Researcher: The target is the sugar-non-specific nuclease inhibitor NuiA-like protein from Rufibacter.

Target sequence: MVLPAKHFFIVIENIESYMDTPNADKEQIMVKLEELTKDLYFISESDYPLEPITVAVDKSGDLSYEELRSIAGQAADASVEVVELTYFLRNMVKVPPETDPKQRETAFRFQTLQDFMLKSLSDVKVYRIGKVEIIALALGIAPSSECIGFKTKVIET

Starting minibinder: MEELKEFLEKLAELYPEELEETEGLSKEEQYEVFYEMIMRYAEENENPDYVLMYDAQKVLEKEFLQ

In silico complex, binder last:
């Protein structure tokens, strides 16, 4: 007698063949971020893709507002607002009752991205740089001591 | 790896009726049942591990959506 869902249990028994070999912390985090952000858009007045980024930090491990503005390509005096990742993504992770599979899948991807960043990185922050056309840099500190995360654009009028 | 295997085994224990529903379905249809199992798990658990859910989705995709 063949059990229902035989191939589901084949996956379990052969789980290693479906997974990648462990790598260095930085490369593993970046590969995962590229996967998680692929074709993912932050939804605001206009939608913009999430781009994974790395930022080298100085010896103190701190990013100055001047460095953040430069990375964002914003003016030298652009405003900088710092928020928590959970606050930044609050409207992306919400799923209204089951009416649209695409919206549900998108929320799942954002929930996975949020969980991954909070689990894999320390001191995660989102730097919202500028007004109206805001560049958001969501960054945390990897075990390698580099800042890793994503960049996107937010339009708020 | 051991966490992902345990998670998939837990899904099979929690939702045996959905596994039975896959009898006679195409691989693509079976994958959709498994995807809904994973989403149902998230709805029924207070703090689901979304990375494990995502990894489960991806290993099942490799087998069922070639």
């Amino acid at each position: 007698m063949v059990l229902p869902a035989k191939h589901f249990f084949i996956v379990i028994e052969n789980i290693e063949s479906y997974m990648d070999t462990p790598n260095a912390d930085k490369e593993q985090i970046m590969v995962k971020l590229e996967e998680l952000t692929k074709d993912l858009y932050f939804i605001s007045e206009s939608d913009y893709p999430l781009e994974p980024i790395t930022v080298a930090v100085d010896k103190s491990g701190d990013l100055s507002y001047e460095e953040l503005r430069s990375i964002a390509g914003q003016a030298a005096d652009a405003s900088v607002e710092v928020v928590e990742l959970t606050y930044f993504l609050r409207n992306m992770v919400k799923v209204p009752p089951e009416t649209d599979p695409k919206q549900r899948e998108t929320a799942f991807r954002f929930q996975t991205l949020q969980d991954f960043m909070l689990k894999s990185l320390s001191d995660v922050k989102v730097y919202r740089i500028g007004k109206v056309e805001i560049i958001a840099l969501a960054l945390g500190i990897a075990p390698s001591s580099e800042c890793i995360g994503f960049k996107t654009k937010v339009i708020e009028t | 790896m051991e966490e992902l295997k345990e998670f998939l085994e837990k899904l099979a224990e929690l939702y045996p009726e959905e596994l039975e529903e896959t009898e006679g379905l195409s691989k693509e249809e079976q994958y959709e049942v498994f995807y809904e199992m994973i989403m149902r798990y998230a709805e029924e658990n207070e703090n689901p591990d979304y990375v494990l859910m995502y990894d489960a989705q991806k290993v099942l995709e490799k087998e069922f959506l070639q």

Modeller: All the structures and binding effects we discuss are computed, not measured.

Researcher: What happens with M39G/E44D, both in the binder's third helix?

Modeller: Predicted affinity is lower, so the starting design stays the running best. Binder Met39 rests against target Phe108, and glycine gives up that contact. Position 44 has no lasting contact either way, so the likelier cause is glycine, which also tends to destabilize helices.

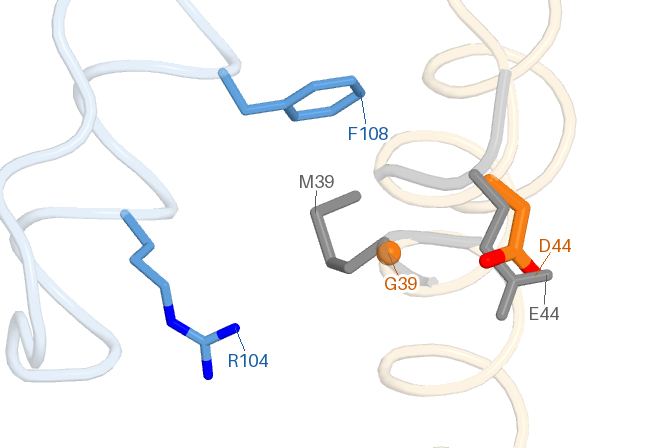
M39G/E44D with target Arg104 and Phe108, old side chains in gray, new ones in orange and target residues in blue. Here and below, any dashes link polar atoms that lie close in one sampled model; the text follows the consensus of the predictions, so the two can differ.

Researcher: And E36D/Y54F?

Modeller: It comes out behind in the prediction and is dropped. Binder Asp36 keeps the salt bridge to target Arg104. In helix 4, Phe54 gains target Phe108 but loses Lys32 and, lacking a hydroxyl, the hydrogen bond to Glu35. This step cannot tell us which replacement is responsible.

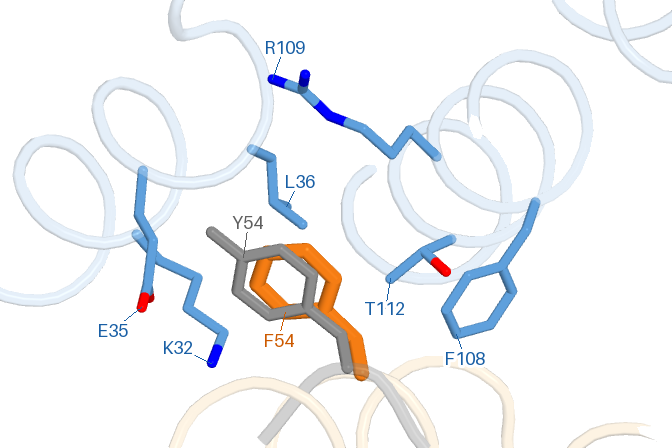
Y54F among target Lys32, Glu35, Leu36, Phe108 and Thr112.

Researcher: How does E20F/Y50Q fare?

Modeller: It is expected to be a much weaker binder, so neither replacement stays. Binder position 20 only grazes target Pro4, before and after. In helix 4, Gln50 still meets target Gln111, Thr112 and Asp115, but loses the tyrosine's contact with Phe108, a plausible source of the drop.

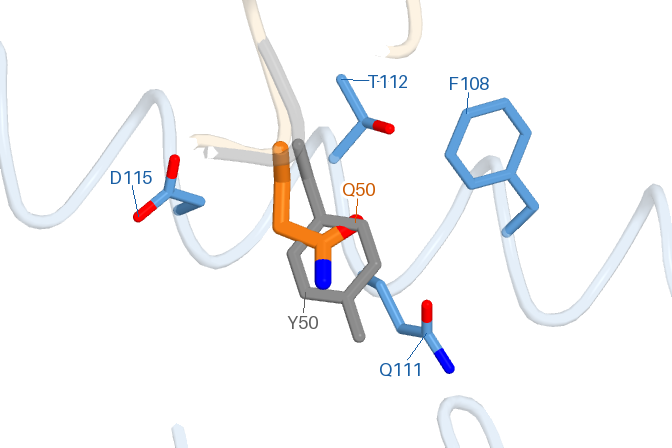
Y50Q beside target Phe108, Gln111, Thr112 and Asp115.

Researcher: What about E63M/F64Y, near the binder's C-terminus?

Modeller: Predicted affinity is about the same, and the running best stands. Binder Met63 stays against target Val11 and Tyr18 but gives up the hydrogen bonds to His7 and Tyr18. Binder Tyr64 trades target His7 and Phe8 for Val11. This edge of the interface seems to tolerate rearrangement.

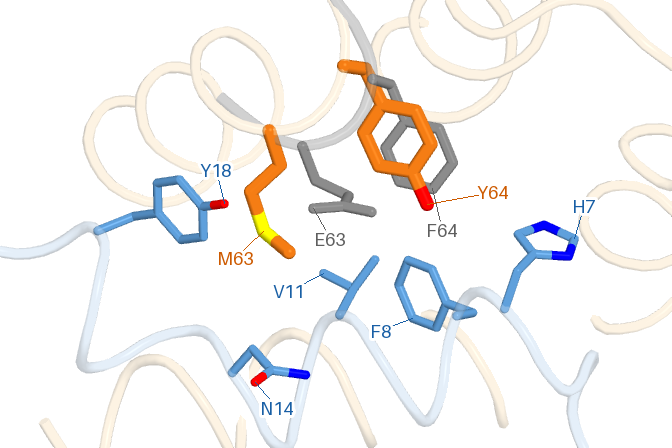
E63M/F64Y with target His7, Phe8, Val11 and Tyr18.

Researcher: What does L4I/M39L do?

Modeller: The pair is expected to enhance affinity and becomes the running best. In helix 1, Ile4 keeps target Ile15 and Met19. Binder Leu39 touches target Arg104 as well as Phe108, and its neighbours join in: binder Tyr35 meets target Glu105, Ala42 meets target Phe108, and Glu43 forms a salt bridge with target Arg104. That suggests helix 3 is better seated, though either replacement could contribute.

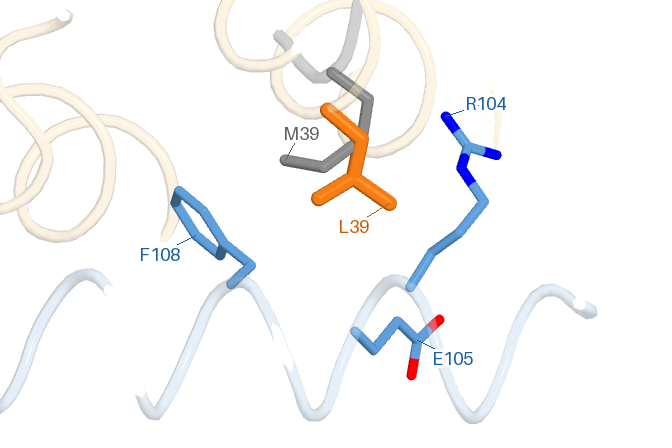
M39L next to target Arg104, Glu105 and Phe108.

Researcher: From there, L8S/V51A?

Modeller: It falls far behind in the prediction and is discarded. In helix 1, Leu8 covers target Phe8 and Ile12; small, polar serine touches Phe8 and Phe9 instead. In helix 4, Ala51 loses valine's contacts with target Asp115 and Phe116. The binder also shifts, probably because both sites have less hydrophobic bulk to hold it.

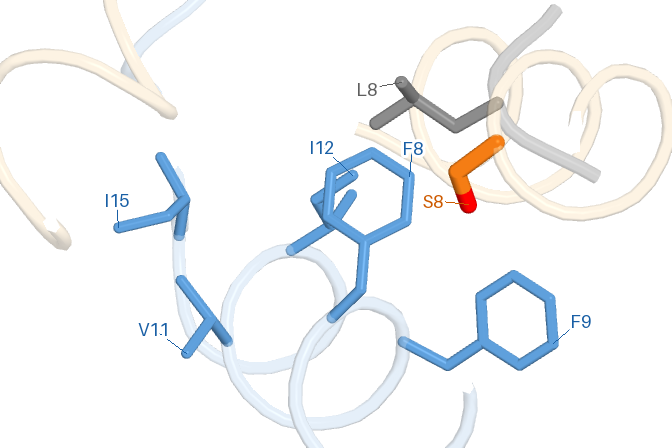
L8S facing target Phe8, Phe9, Val11, Ile12 and Ile15.

Researcher: And I4T/K62W?

Modeller: Predicted affinity is much lower, so the running best is unchanged. Binder Thr4 loses target Met19. In helix 4, Trp62 still lies against target Tyr18, but lysine's hydrogen bond to that residue's backbone and its salt bridge to target Asp20 are gone. A large ring may be a poor substitute for those polar links.

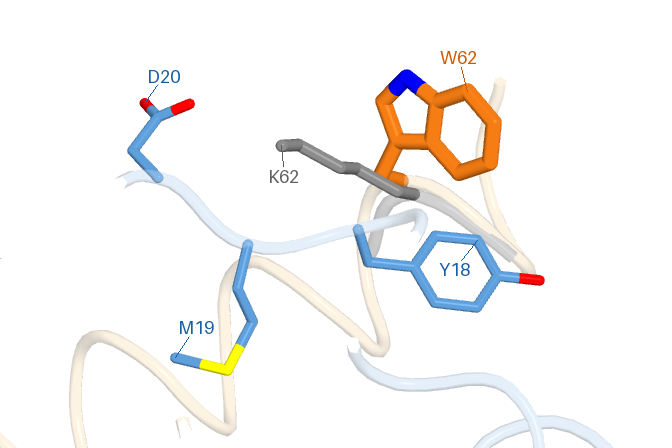
K62W alongside target Tyr18, Met19 and Asp20.

Researcher: What comes of E9M/E20K?

Modeller: The prediction is essentially level, and neither is kept. Binder Met9 touches target Ile12 as glutamate does, without placing a negative charge near target Glu13. Binder position 20, in helix 2, touches target Pro4 with either charge. Elsewhere, binder Asp49 loses its salt bridge to target Lys119.

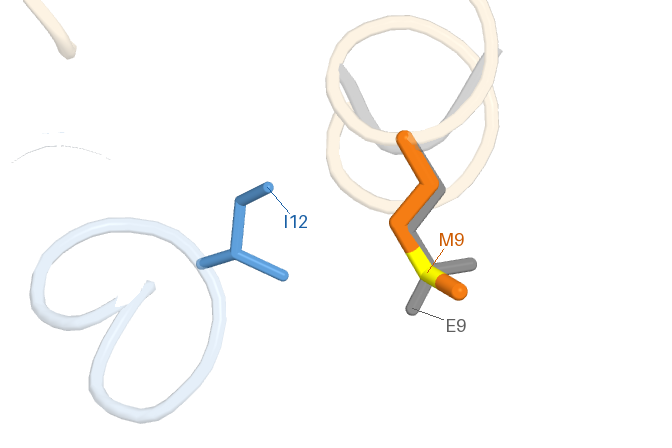
E9M beside target Ile12.

Researcher: How about I4Y/T22M?

Modeller: Little change in affinity is expected, so the running best stays. Binder Tyr4 hydrogen-bonds to the target backbone at Glu16 and Tyr18, and Met22 in helix 2 reaches target Phe8. However, binder Met1 loses target Ile15, Glu16 and Met19, so gains and losses may cancel.

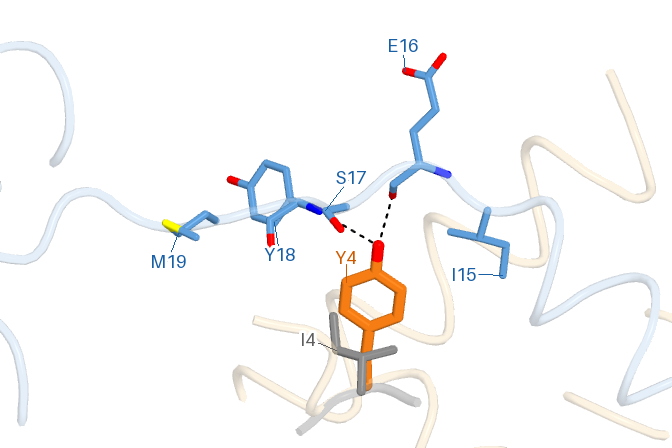
I4Y with target Ile15, Glu16, Tyr18 and Met19.

Researcher: What happens with E9I/Y54F?

Modeller: It comes out ahead in the prediction, and both replacements carry forward. Binder Ile9 offers target Ile12 a hydrophobic partner and removes the like charge near target Glu13. Binder Phe54 again loses the hydrogen bond to target Glu35 and gains Phe108. Since Y54F falls behind when paired with E36D, and the E9M step is level, the benefit may depend on isoleucine itself or on the combination.

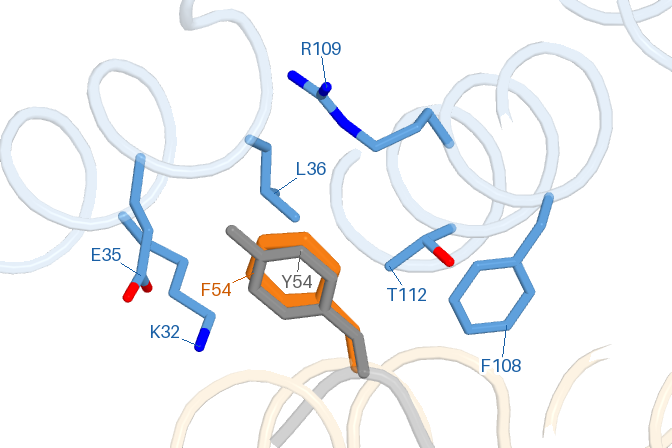
Y54F surrounded by target Lys32, Glu35, Leu36, Phe108 and Thr112.

Researcher: And Y50E/E63Q/F64K, all in helix 4?

Modeller: These are expected to reduce affinity sharply and are set aside. No reliable binding arrangement emerges, so the new contacts are unknown. Glutamate would remove binder Tyr50's ring from target Phe108 and put a negative charge near target Asp115, which may matter, but the other replacements could share the blame.

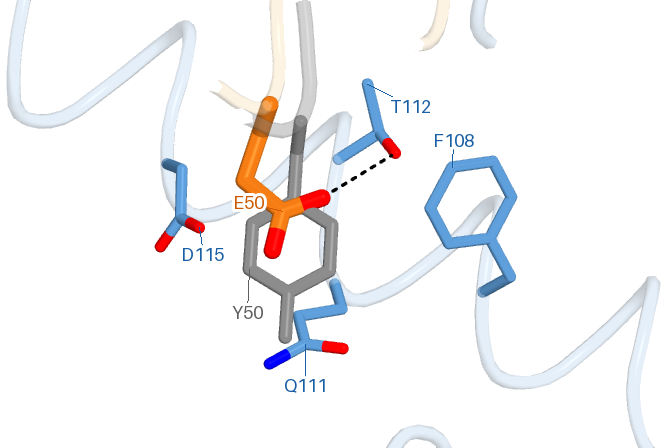
Y50E with target Phe108, Gln111, Thr112 and Asp115.

Researcher: What does E36D/V59Y give?

Modeller: Roughly the same predicted affinity, and neither is adopted. Binder Asp36 preserves the salt bridge to target Arg104. In helix 4, Tyr59 exchanges target Tyr18 for Val11 and Ile15 and hydrogen-bonds to the Val11 backbone. A new hydrogen bond need not bring a net gain.

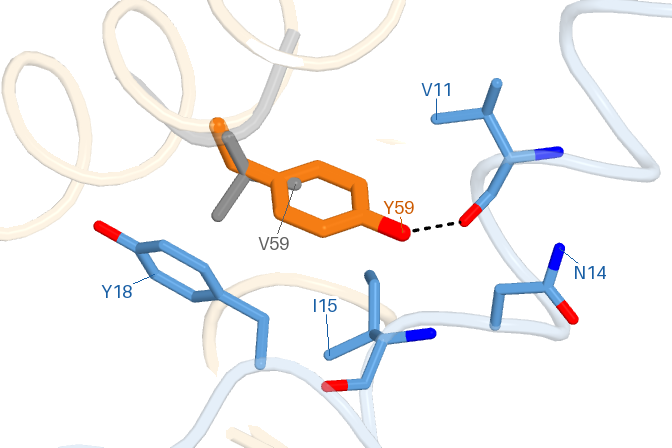
V59Y near target Val11, Asn14, Ile15 and Tyr18.

Researcher: How does L39K/F54Y/K58Y fare?

Modeller: It is expected to be a far weaker binder, leaving the running best in place. The complex is too uncertain to read contacts from. Beforehand, binder Leu39 lies against target Arg104, Glu105 and Phe108, and binder Lys58 against target Glu35. Earlier designs accommodate Tyr54, so suspicion falls on the new charge at 39 or the added bulk at 58.

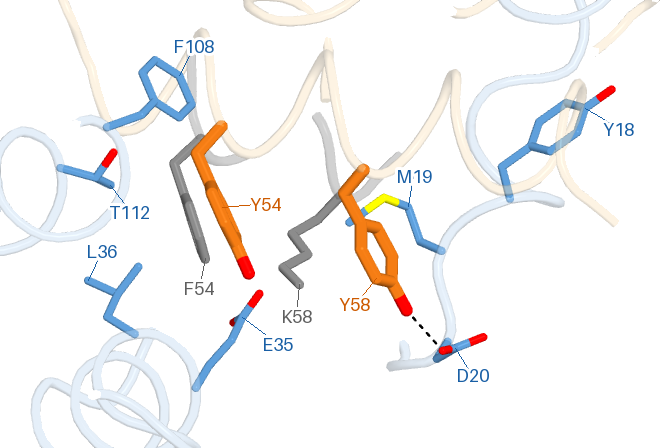
F54Y/K58Y with target Tyr18, Glu35, Leu36, Phe108 and Thr112.

Researcher: What about I9F/E36D?

Modeller: The prediction hardly moves, so Ile9 and Glu36 remain in the binder. Phenylalanine at binder position 9 adds target Phe9 to its contact with Ile12, while binder Leu60 loses target Phe8. The shorter acid at 36 again reaches target Arg104.

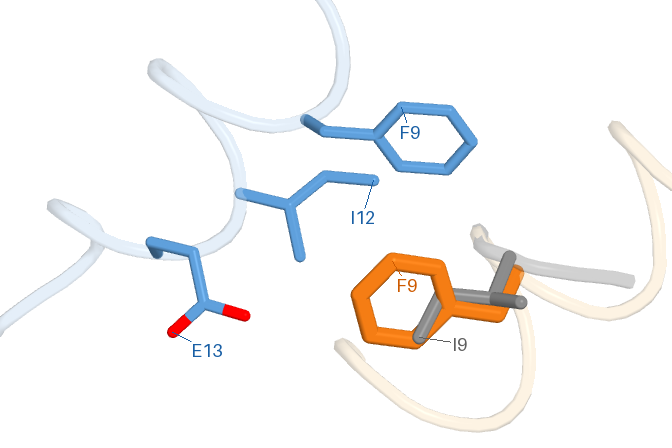
I9F against target Phe9, Ile12 and Glu13.

Researcher: And F34Y/Y35L/Y50R?

Modeller: Predicted affinity is higher, making this the running best. Binder Arg50 retains target Phe108, Gln111 and Thr112, adding a hydrogen bond to Gln111 and a salt bridge to Asp115. Its long stem and positive tip plausibly suit a ring beside an acid. In helix 3, Tyr34 keeps target Phe8, while Leu35 keeps target Glu105 but leaves Phe108. Binder Gln57 also gains a hydrogen bond to target Glu105, and the credit belongs to the set.

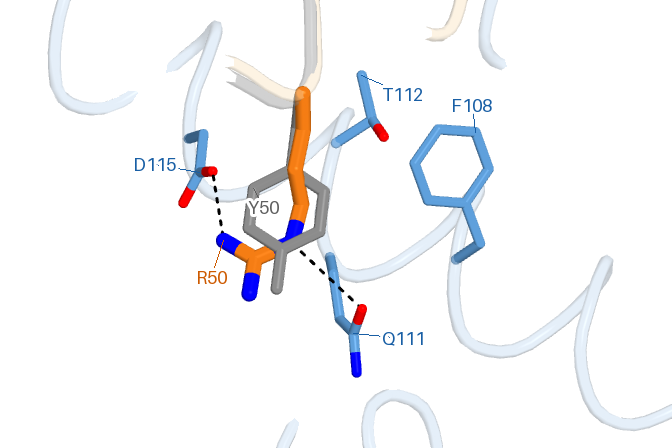
Y50R beside target Phe108, Gln111, Thr112 and Asp115.

Researcher: What comes of L8I/L35K/L39P?

Modeller: It lands far behind in the prediction and is not kept. Binder Ile8 loses target Ile12, and Pro39 loses target Glu105, although binder Lys35 forms a salt bridge with that glutamate. Proline lacks the backbone hydrogen a helix relies on, so distortion of helix 3 is a reasonable suspect.

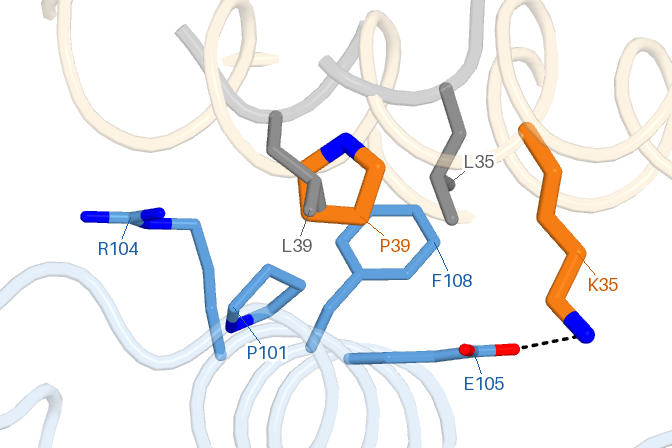
L35K/L39P facing target Pro101, Arg104, Glu105 and Phe108.

Researcher: How about L19E/R50Q?

Modeller: This step is expected to reduce affinity, so the running best holds. In helix 2, Glu19 hydrogen-bonds to the backbone of target Ala5, but loses Phe9 and brings charge to a hydrophobic patch. Binder Gln50 hydrogen-bonds to target Thr112, but loses Phe108 and the Asp115 salt bridge. The new bonds apparently fail to compensate.

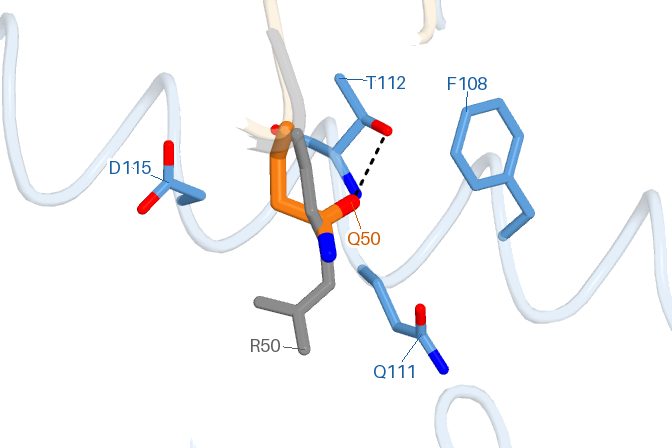
R50Q next to target Phe108, Gln111, Thr112 and Asp115.

Researcher: What does K5H/L8I/E61R do?

Modeller: Predicted affinity is about unchanged, and none is carried forward. Binder position 5 moves from target Ile12 to Ile15. Binder Arg61 removes a like charge near target Glu105 without finding a stable partner. Binder Ile8 here holds both target Phe8 and Ile12, which suggests the L8I/L35K/L39P drop owes more to its helix 3 replacements.

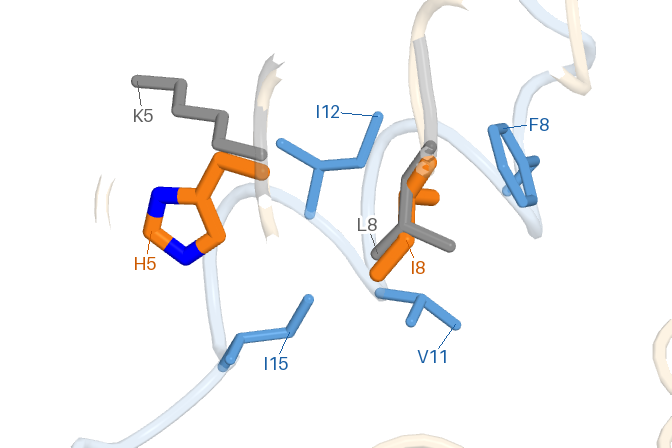
K5H/L8I with target Phe8, Val11, Ile12 and Ile15.

Researcher: Which design is best overall?

Modeller: The one carrying L4I/E9I/F34Y/Y35L/M39L/Y50R/Y54F. It is expected to be a much stronger binder than the start, and its interface is modelled with confidence.

Its sequence: MEEIKEFLIKLAELYPEELEETEGLSKEEQYEVYLEMILRYAEENENPDRVLMFDAQKVLEKEFLQ

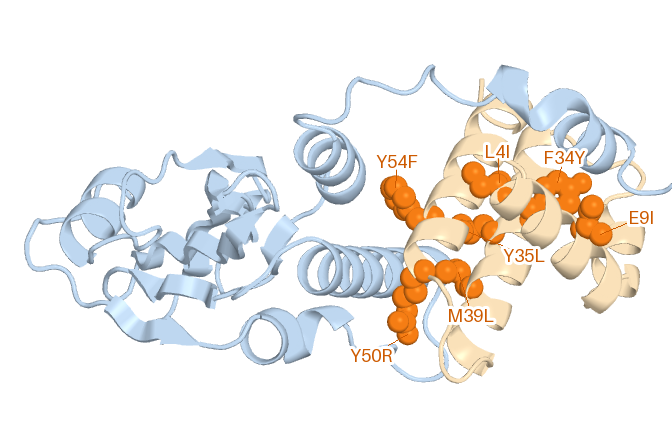
The whole final complex, with the target pale blue, the binder pale orange and side chains that differ from the start as orange spheres.

Researcher: What does this target want from a binder?

Modeller: Every step combines replacements, so single-position preferences are inferences. The predictions favor hydrophobic cover on two target patches. Along target Phe8, Phe9, Ile12, Ile15 and Met19, that means isoleucine or similarly substantial side chains at binder positions 4 and 9, leucine or isoleucine at 8, and leucine at 19. Around target Phe108, Thr112 and Phe116, it means binder Leu39, Val51 and an aromatic ring at 54.

They also favor complementary charges around these patches: binder Arg50 reaching target Asp115 while still covering Phe108, acids at binder 36 and 43 for target Arg104, and binder Lys62 for target Asp20.

The predictions argue against glycine, proline or lysine at binder position 39, glutamine or glutamate at 50, small polar residues at 4 and 8, glutamate at 19, and tryptophan at 62. Larger rings at 4, 9 and 59 appear tolerated, but bring no clear predicted gain.